Editing a nanobody against a Leeuwenhoekiella cyclotransferase

The target is a gamma-glutamyl AIG2-like cyclotransferase from Leeuwenhoekiella, or possibly one domain of it.

Target sequence: MAFLFTYGSLQNIKIQKELFGRKLEGKKDILKKYRLGTIKIPENHPQAKTYFIAIYTGDKYDQIAGSVYELQDFELALADEYEGSSYERKIITLASNTKANIYCEIQKNNID

The binder is a nanobody, numbered sequentially here and not by an antibody scheme.

Starting sequence: QVQLQESGGGLVQAGGSLTLSCAVSGLEKKYSLDGWFRQAPGKEREFVAAIIGPNDETYYTDSVKGRFTISRDNAKNTVFLQMNSLKPEDTAVYYCAARQLRRRGQQSRRRGLYYWGQGTQVTVSS

Predicted structure:
């Protein structure tokens, strides 16, 4: 079992049913020190589509509101496949003190 | 058309073994989940095991880890559940399940739907 915090399309019940085969029971929560940004993700389309992405800032006044869901391990693998390679997945402690997986901007860890 | 056909259930003494099989057709195997769920009387259907393409990664509920092994033969469109060291608490109707995976930005009327077999009874006597 694992927690997933999401701030994007995985909160949509239609997508949850299509991806997990069930409606997820979630709780509202807050991701601190991140701001909401956008990213263009290439598709098999003439034009890339724009999606939300969490960007780490370290600023205590930056935050993203979202929902946290409890997933089985295989469901987290389904979420990884859905989100694709344009996101990094990390475990972060949310404002509620819940440790949850998040999808965020890919970082190469501290630029020298 | 997606079709699932299960076999291999039965009555077995505790500590025994069974192999469940499921023929699965009508899905693109590279990006599919094949799995097993079970339902005991008076309980909700629960996850048991899954194998997820394209890398055939396997997943198990904690109570069956080390005892059950899921596998598949994509050439024969068959999914297997090897059940060893069976316990009375494993008694349930076992359902084969399959689905096509959804990727971000893709539209498919068939994505996200679980397809289910009719179930096979497994009874483990003490």

The site is mostly helical. One stretch of the target presents Glu18 and Leu19, while another mixes hydrophobic Phe74, Ala77, Leu78 and Tyr82 with acidic Asp73, Glu81 and Glu83. All structures and outcomes here are computed predictions of the interface, not measurements.

Each mutant is built on the template, the best design so far. Edited positions belong to the binder, and the residues they touch belong to the target.

Mutant 1. Ile52 in CDR2 grazes Phe74, Ala77 and Leu78, while Gln106 in CDR3 has no steady partner. Given Ile52→Phe + Gln106→Asp, the model expects essentially unaltered binding. Phe52 rests against Ala77 and Leu78 and Asp106 brushes Asn44, but the template stays as it is.

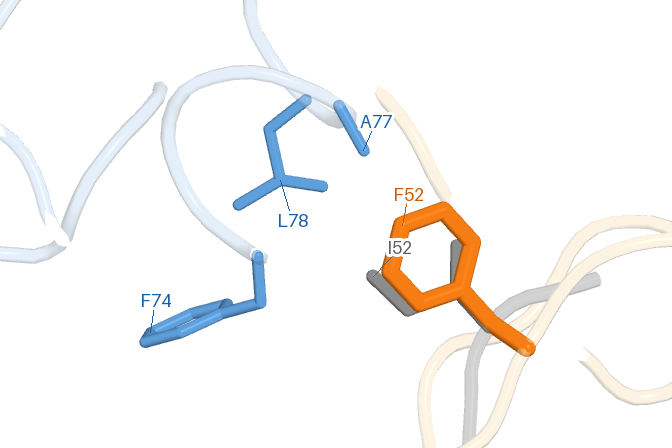
Ile52→Phe beside target Phe74, Ala77 and Leu78, with the old side chain gray, the new one orange and the target's residues blue. Each close-up shows one of several predicted models, with close polar atoms joined by dashes; some don't hold up in repeat predictions, and the text doesn't count them.

Mutant 2. Ile52→Phe + Tyr114→Trp pairs the same CDR2 edit with one in CDR3, where Tyr114 lies against Gly21. The binder ends up with better predicted binding, and both edits enter the template. The pose shifts, with Phe52 on Ala77 and Leu78, and Trp114 packing on Phe74 and hydrogen-bonding to the Leu19 backbone. The indole, a broad ring with an NH donor, plausibly helps by linking the two helical stretches, though it is not tested alone.

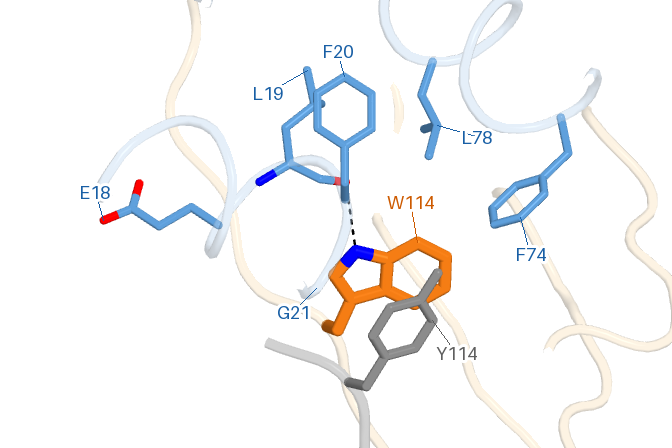
Tyr114→Trp near target Leu19, Gly21 and Phe74.

Mutant 3. Trp114→His shrinks the ring that touches Leu19 and Phe74. In the model, this appears to impair binding, and no reliable pose emerges. Histidine can still donate a hydrogen bond, so the missing ingredient may be hydrophobic surface.

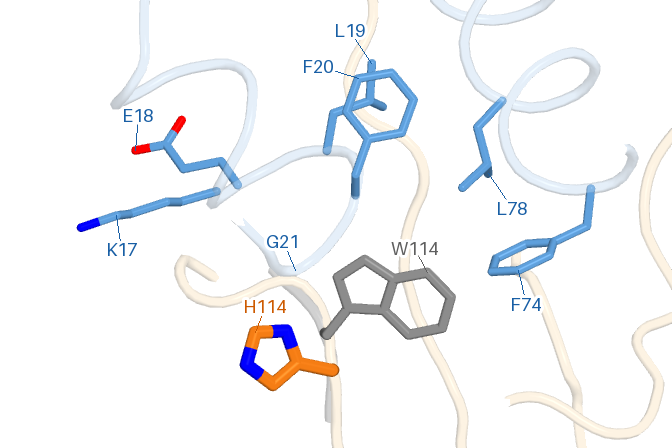
Trp114→His near target Leu19, Phe20 and Phe74.

Mutant 4. Leu33→Tyr + Ser108→Met changes a CDR1 contact with Leu78 and a CDR3 serine that skims Ile41, Tyr82, Glu83 and Gly84. This mutant is predicted to underperform the template by a wide margin. The model cannot place it with confidence, and either larger side chain could be crowding the interface.

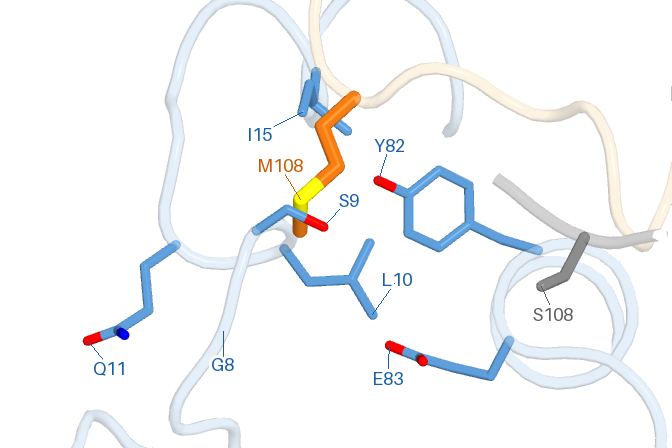
Ser108→Met, laid onto the earlier pose, near target Ser9, Tyr82 and Glu83.

Mutant 5. In CDR3, Arg109 packs on Tyr51 and Tyr82, hydrogen-bonds to Tyr87 and the Tyr82 backbone, and forms a salt bridge with Glu83. Arg111 touches Ile15 and pairs with Glu18, close to the like-charged Lys14. Given Arg109→Thr + Arg111→Tyr, expected binding is diminished. The pose moves and neither replacement keeps a steady contact, so the loop has probably lost useful grip on an acidic surface.

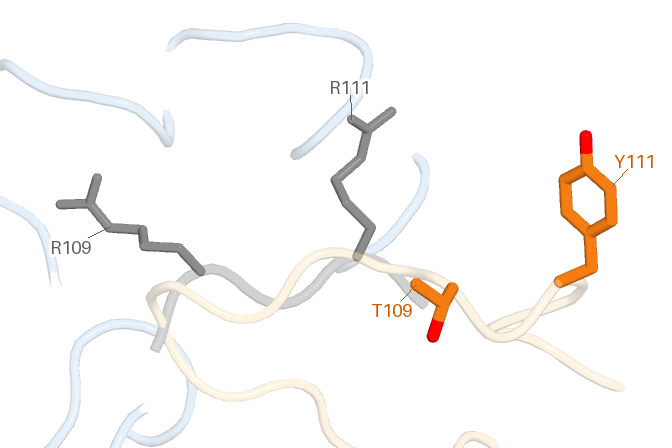
Arg109→Thr + Arg111→Tyr, with the old binder laid onto the new pose and no target residue close enough to draw.

Mutant 6. Gln106→Asp now comes alone, at a position that grazes Glu43 and Asn44. Predicted binding ends up about as good as before, and the template is kept. Asp106 has no lasting contact, which suggests a peripheral position.

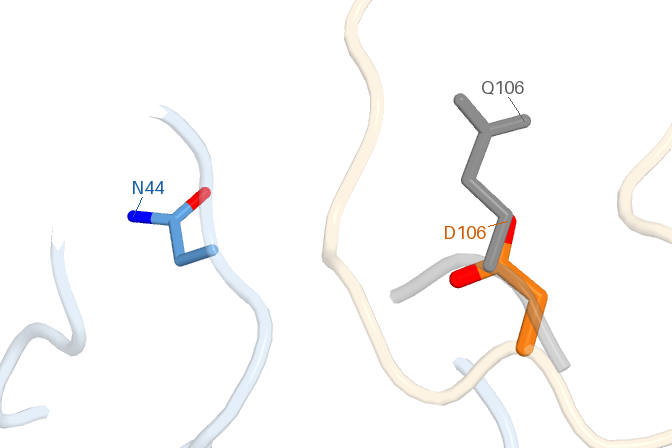
Gln106→Asp near target Asn44.

Mutant 7. Tyr59 in CDR2 covers Asp73, Phe74 and Ala77, while Arg99 in CDR3 packs on Leu19 and hydrogen-bonds to the Glu18 backbone. Modeling Tyr59→Lys + Arg99→Ile suggests severely impaired binding. No dependable pose results, and this pair alone cannot show which edit is responsible.

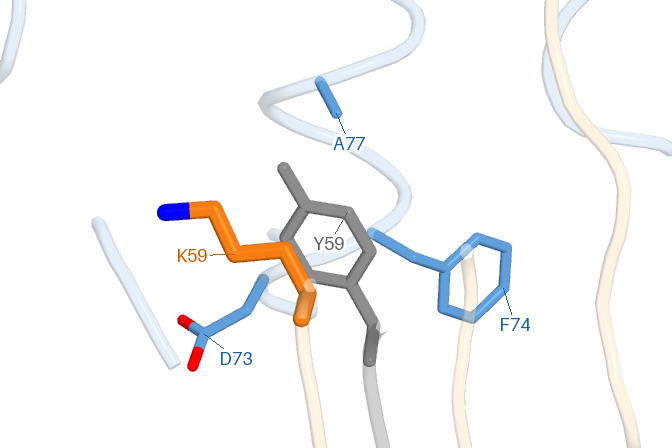
Tyr59→Lys beside target Asp73, Phe74 and Ala77.

Mutant 8. Arg111→Ser removes the side chain that touches Ile15 and pairs with Glu18. The binder is predicted to perform like the template, which stays. The pose shifts and Ser111 holds no steady contact. The salt bridge therefore seems dispensable, making Arg109 the likelier loss in mutant 5.

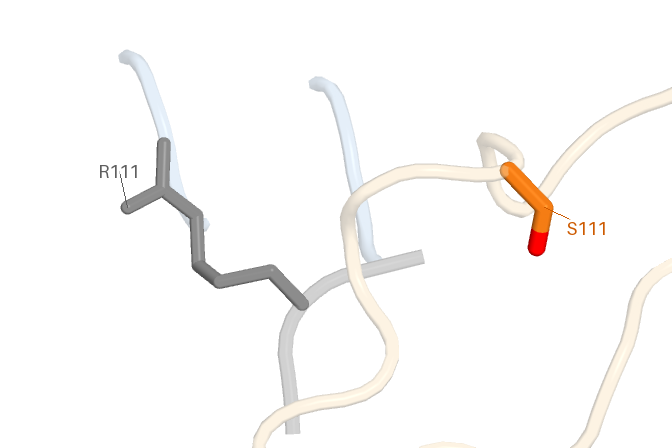
Arg111→Ser, with the old binder laid onto the new pose and no target residue within drawing range.

Mutant 9. Leu33 sits on Leu78, and Arg99 reaches Glu18 and Leu19. Given Leu33→Arg + Arg99→Glu, the model expects greatly diminished binding and finds no convincing pose. Both edits put charge against leucines, and Glu99 might also be repelled by Glu18.

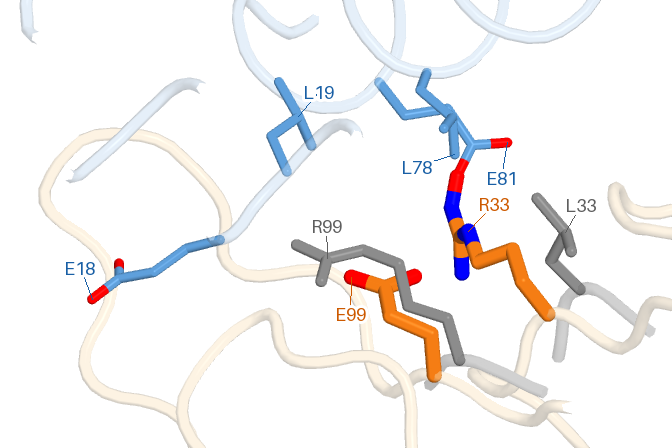
Leu33→Arg + Arg99→Glu near target Glu18, Leu19, Leu78 and Glu81.

Mutant 10. Arg99→Ile by itself replaces the residue that packs on Leu19 and bonds to the Glu18 backbone. The binder ends up binding better in the prediction and becomes the template. Ile99 touches both Leu19 and Leu78, while binder Leu33 gains Phe74 and Phe52 gains Glu81. A hydrophobic side chain between these leucines seems worth more than the hydrogen bond. This also points to Lys59 as the trouble in mutant 7.

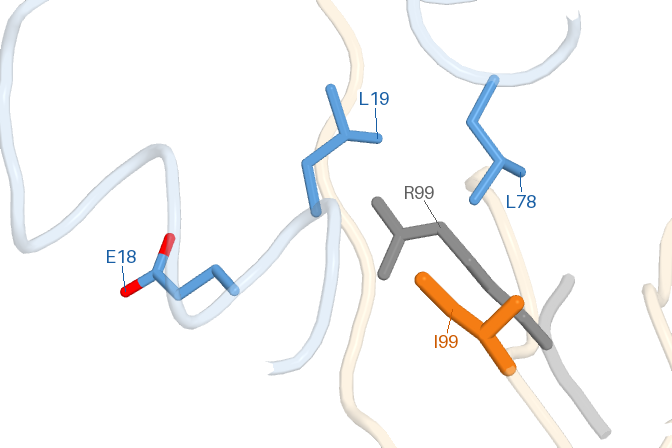
Arg99→Ile near target Glu18, Leu19 and Leu78.

Mutant 11. Phe52 lies across Ala77, Leu78 and Glu81. Arg109 packs on Tyr51 and Tyr82, bonds to Ser9 and Tyr87, and pairs with Glu83. When modeled, Phe52→Leu + Arg109→Phe appears to weaken binding. Leu52 keeps only Ala77, and Phe109 just brushes Tyr82. Both losses may matter, since leucine covers less surface and a phenyl ring cannot replace arginine's polar bonds.

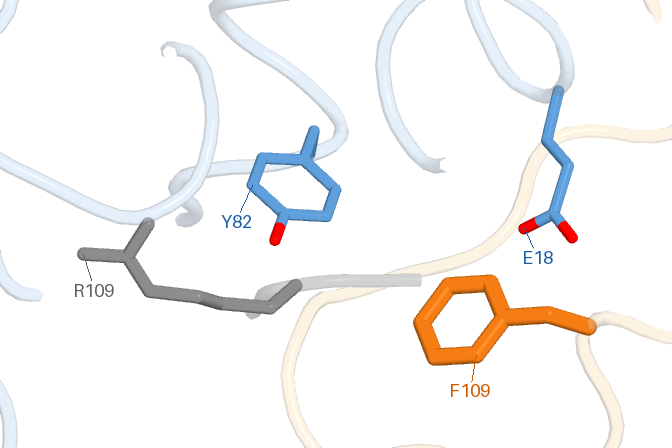
Arg109→Phe near target Glu18 and Tyr82, with the old binder laid onto the new pose.

Mutant 12. Arg111→Lys + Trp114→His alters the partner of Glu18 and the ring now spanning Leu19, Phe20, Gly21 and Phe74. The mutant falls far below the template in predicted binding. Lys111 has no steady contact. His114 bonds to the Glu18 and Gly21 backbones but loses Leu19 and Phe74. As in mutant 3, polar bonds seem a poor substitute for the larger ring.

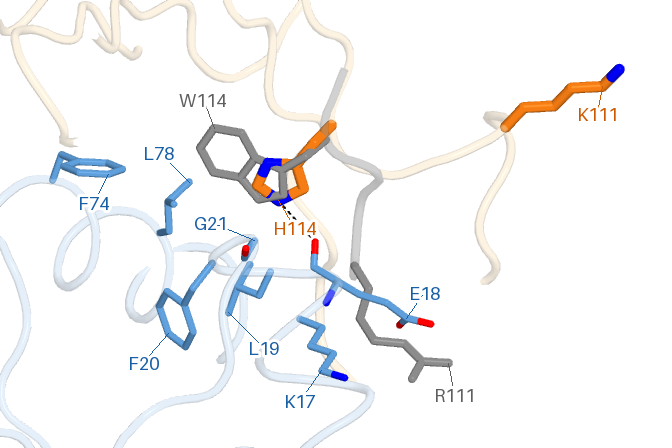
Arg111→Lys + Trp114→His near target Glu18, Leu19, Gly21 and Phe74.

Mutant 13. Ser108 lightly touches Ile41, and Arg111 pairs with Glu18. Given Ser108→Tyr + Arg111→Lys, expected binding is sharply diminished, with no trustworthy pose. Position 111 tolerated serine, so tyrosine's bulk is a suspect, although lysine has not been tried alone.

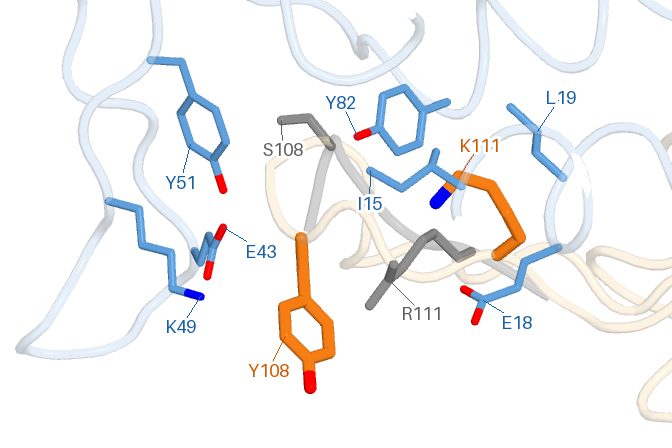
Ser108→Tyr + Arg111→Lys, laid onto the earlier pose, near target Glu18, Tyr51 and Tyr82.

Mutant 14. Gln106→Glu + Trp114→Met changes a marginal contact with Asn44 and the ring that reaches from Leu19 to Phe74. Predicted binding ends up much worse. Glu106 grazes Glu43 and Asn44, Met114 retains only Gly21, and binder Ile99 loses Leu19. Hydrophobicity without the indole's shape and donor is probably not enough.

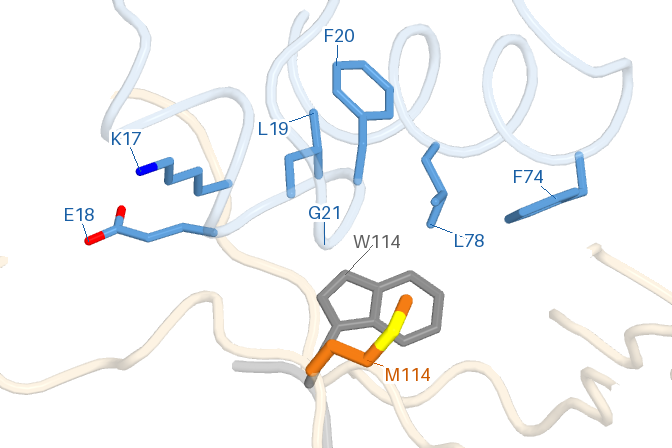
Trp114→Met near target Leu19, Gly21 and Phe74.

Mutant 15. Tyr59 rests on Asp73, Phe74 and Ala77, and Ser108 skims Ile41. In the model, Tyr59→Arg + Ser108→Leu appears to impair binding heavily and leaves the pose uncertain. Either edit could be responsible, as both a positive charge at 59 and extra bulk at 108 have accompanied earlier drops.

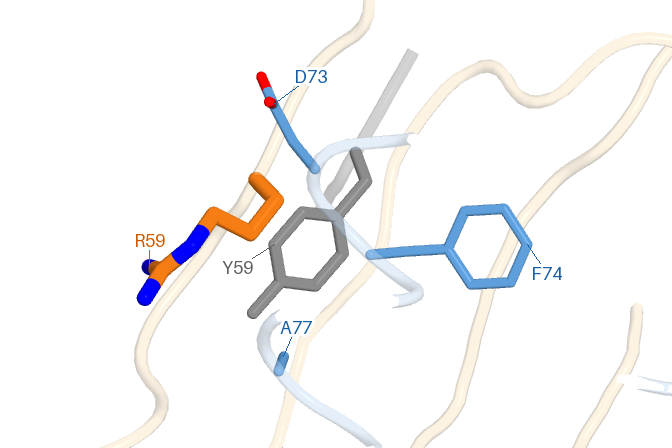
Tyr59→Arg beside target Asp73, Phe74 and Ala77.

Mutant 16. Phe52→Leu + Tyr59→Ser replaces the CDR2 rings that line the target helix from Asp73 to Glu81. The binder is predicted to trail the template by a long way. The pose shifts, Leu52 loses steady contact and Ser59 keeps only Phe74. Binder Leu33 also leaves Leu78, suggesting that the rings help seat their neighbors.

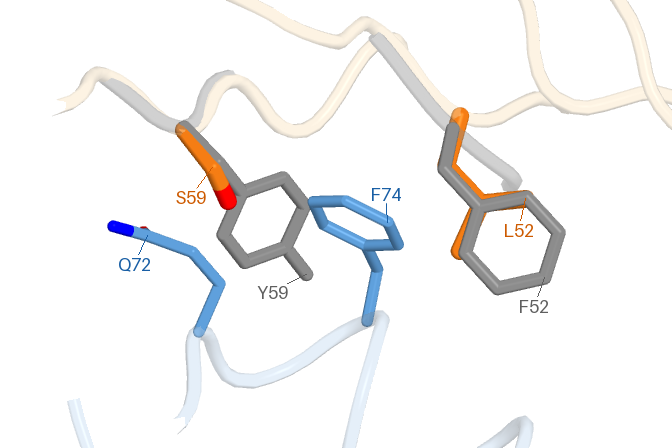
Phe52→Leu + Tyr59→Ser near target Gln72 and Phe74, with the old binder laid onto the new pose.

Mutant 17. Trp114 packs on Leu19, Phe20, Gly21 and Phe74 and bonds to the Leu19 backbone. Given Trp114→Thr alone, the model expects far weaker binding and settles on no clear pose. Threonine is presumably too short to bridge these residues.

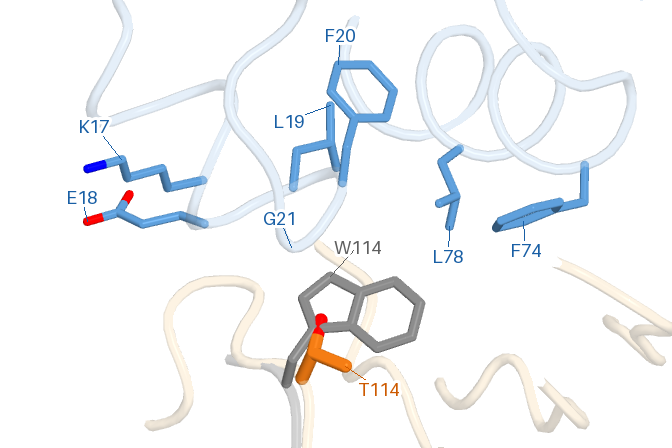
Trp114→Thr near target Leu19, Phe20, Gly21 and Phe74.

Mutant 18. Gln106→Asp + Arg110→Val changes CDR3 residues that only graze the target, at Asn44 and at Glu81 and Tyr82 respectively. Predicted binding ends up better, and both edits join the template. Asp106 has no steady partner, while Val110 packs on Glu81 and Tyr82. Since Asp106 made little difference on an earlier template, compact packing by valine is the likelier cause.

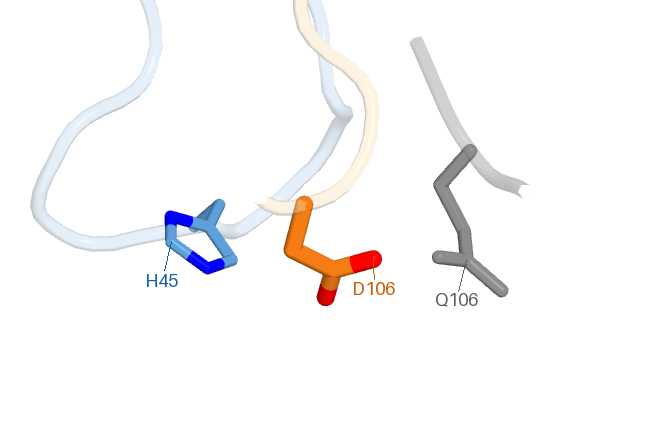
Gln106→Asp near target His45, with the old binder laid onto the new pose.

Mutant 19. In CDR3, Gly105 has no steady contact and Gly112 brushes Glu18. Modeling Gly105→Pro + Gly112→Ala leaves binding apparently unaffected, so neither edit is kept. Pro105 remains out of contact. Ala112 packs on Leu19 and Ser108 engages Tyr51, but Ile99 loses Leu19 and Arg109 its bond to Ser9, so gains and losses may cancel.

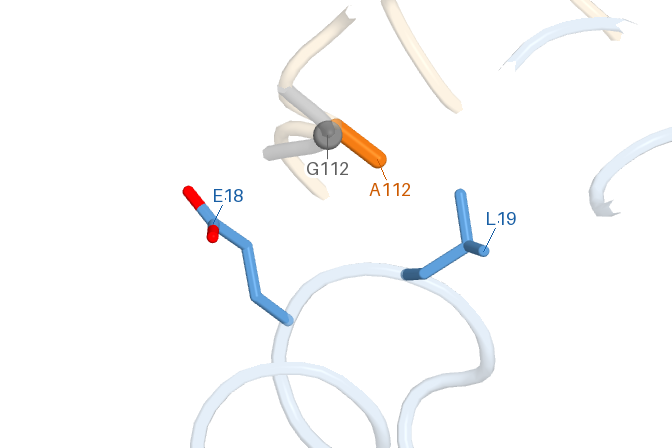
Gly112→Ala near target Glu18 and Leu19.

The best design is mutant 18, carrying Ile52→Phe + Arg99→Ile + Gln106→Asp + Arg110→Val + Tyr114→Trp. Its predicted binding is far better than the starting design's, though the modeled interface is only moderately certain.

Final sequence: QVQLQESGGGLVQAGGSLTLSCAVSGLEKKYSLDGWFRQAPGKEREFVAAIFGPNDETYYTDSVKGRFTISRDNAKNTVFLQMNSLKPEDTAVYYCAAIQLRRRGDQSRVRGLWYWGQGTQVTVSS

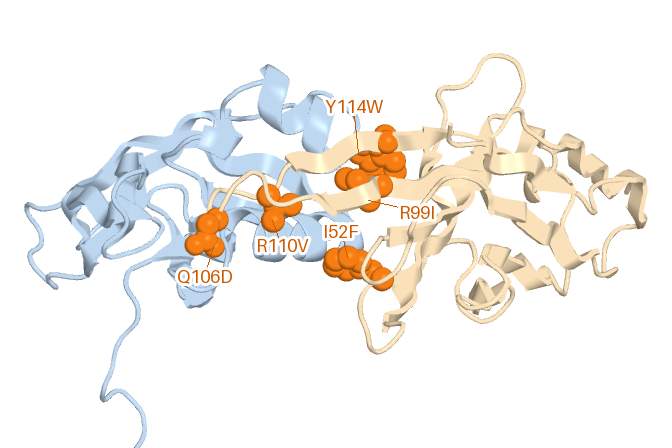
The final complex, with the target pale blue, the binder pale orange and side chains that differ from the start as orange spheres.

The predictions favor a binder that covers the target's Leu19, Phe74 and Leu78 with well-fitted hydrophobic side chains. The clearest preferences are tryptophan at binder position 114, for its breadth and backbone hydrogen bond, and isoleucine at 99. Evidence from paired edits supports aromatic rings at 52 and 59, leucine at 33 and compact valine at 110. Charge seems most useful at 109, where arginine meets the target's Glu83, Ser9 and Tyr87, while binder positions 106 and 111 look more forgiving. The predictions argue against shrinking 114 and, less directly, against positive charge at 33 or 59, bulk at 33 or 108, and giving up Arg109.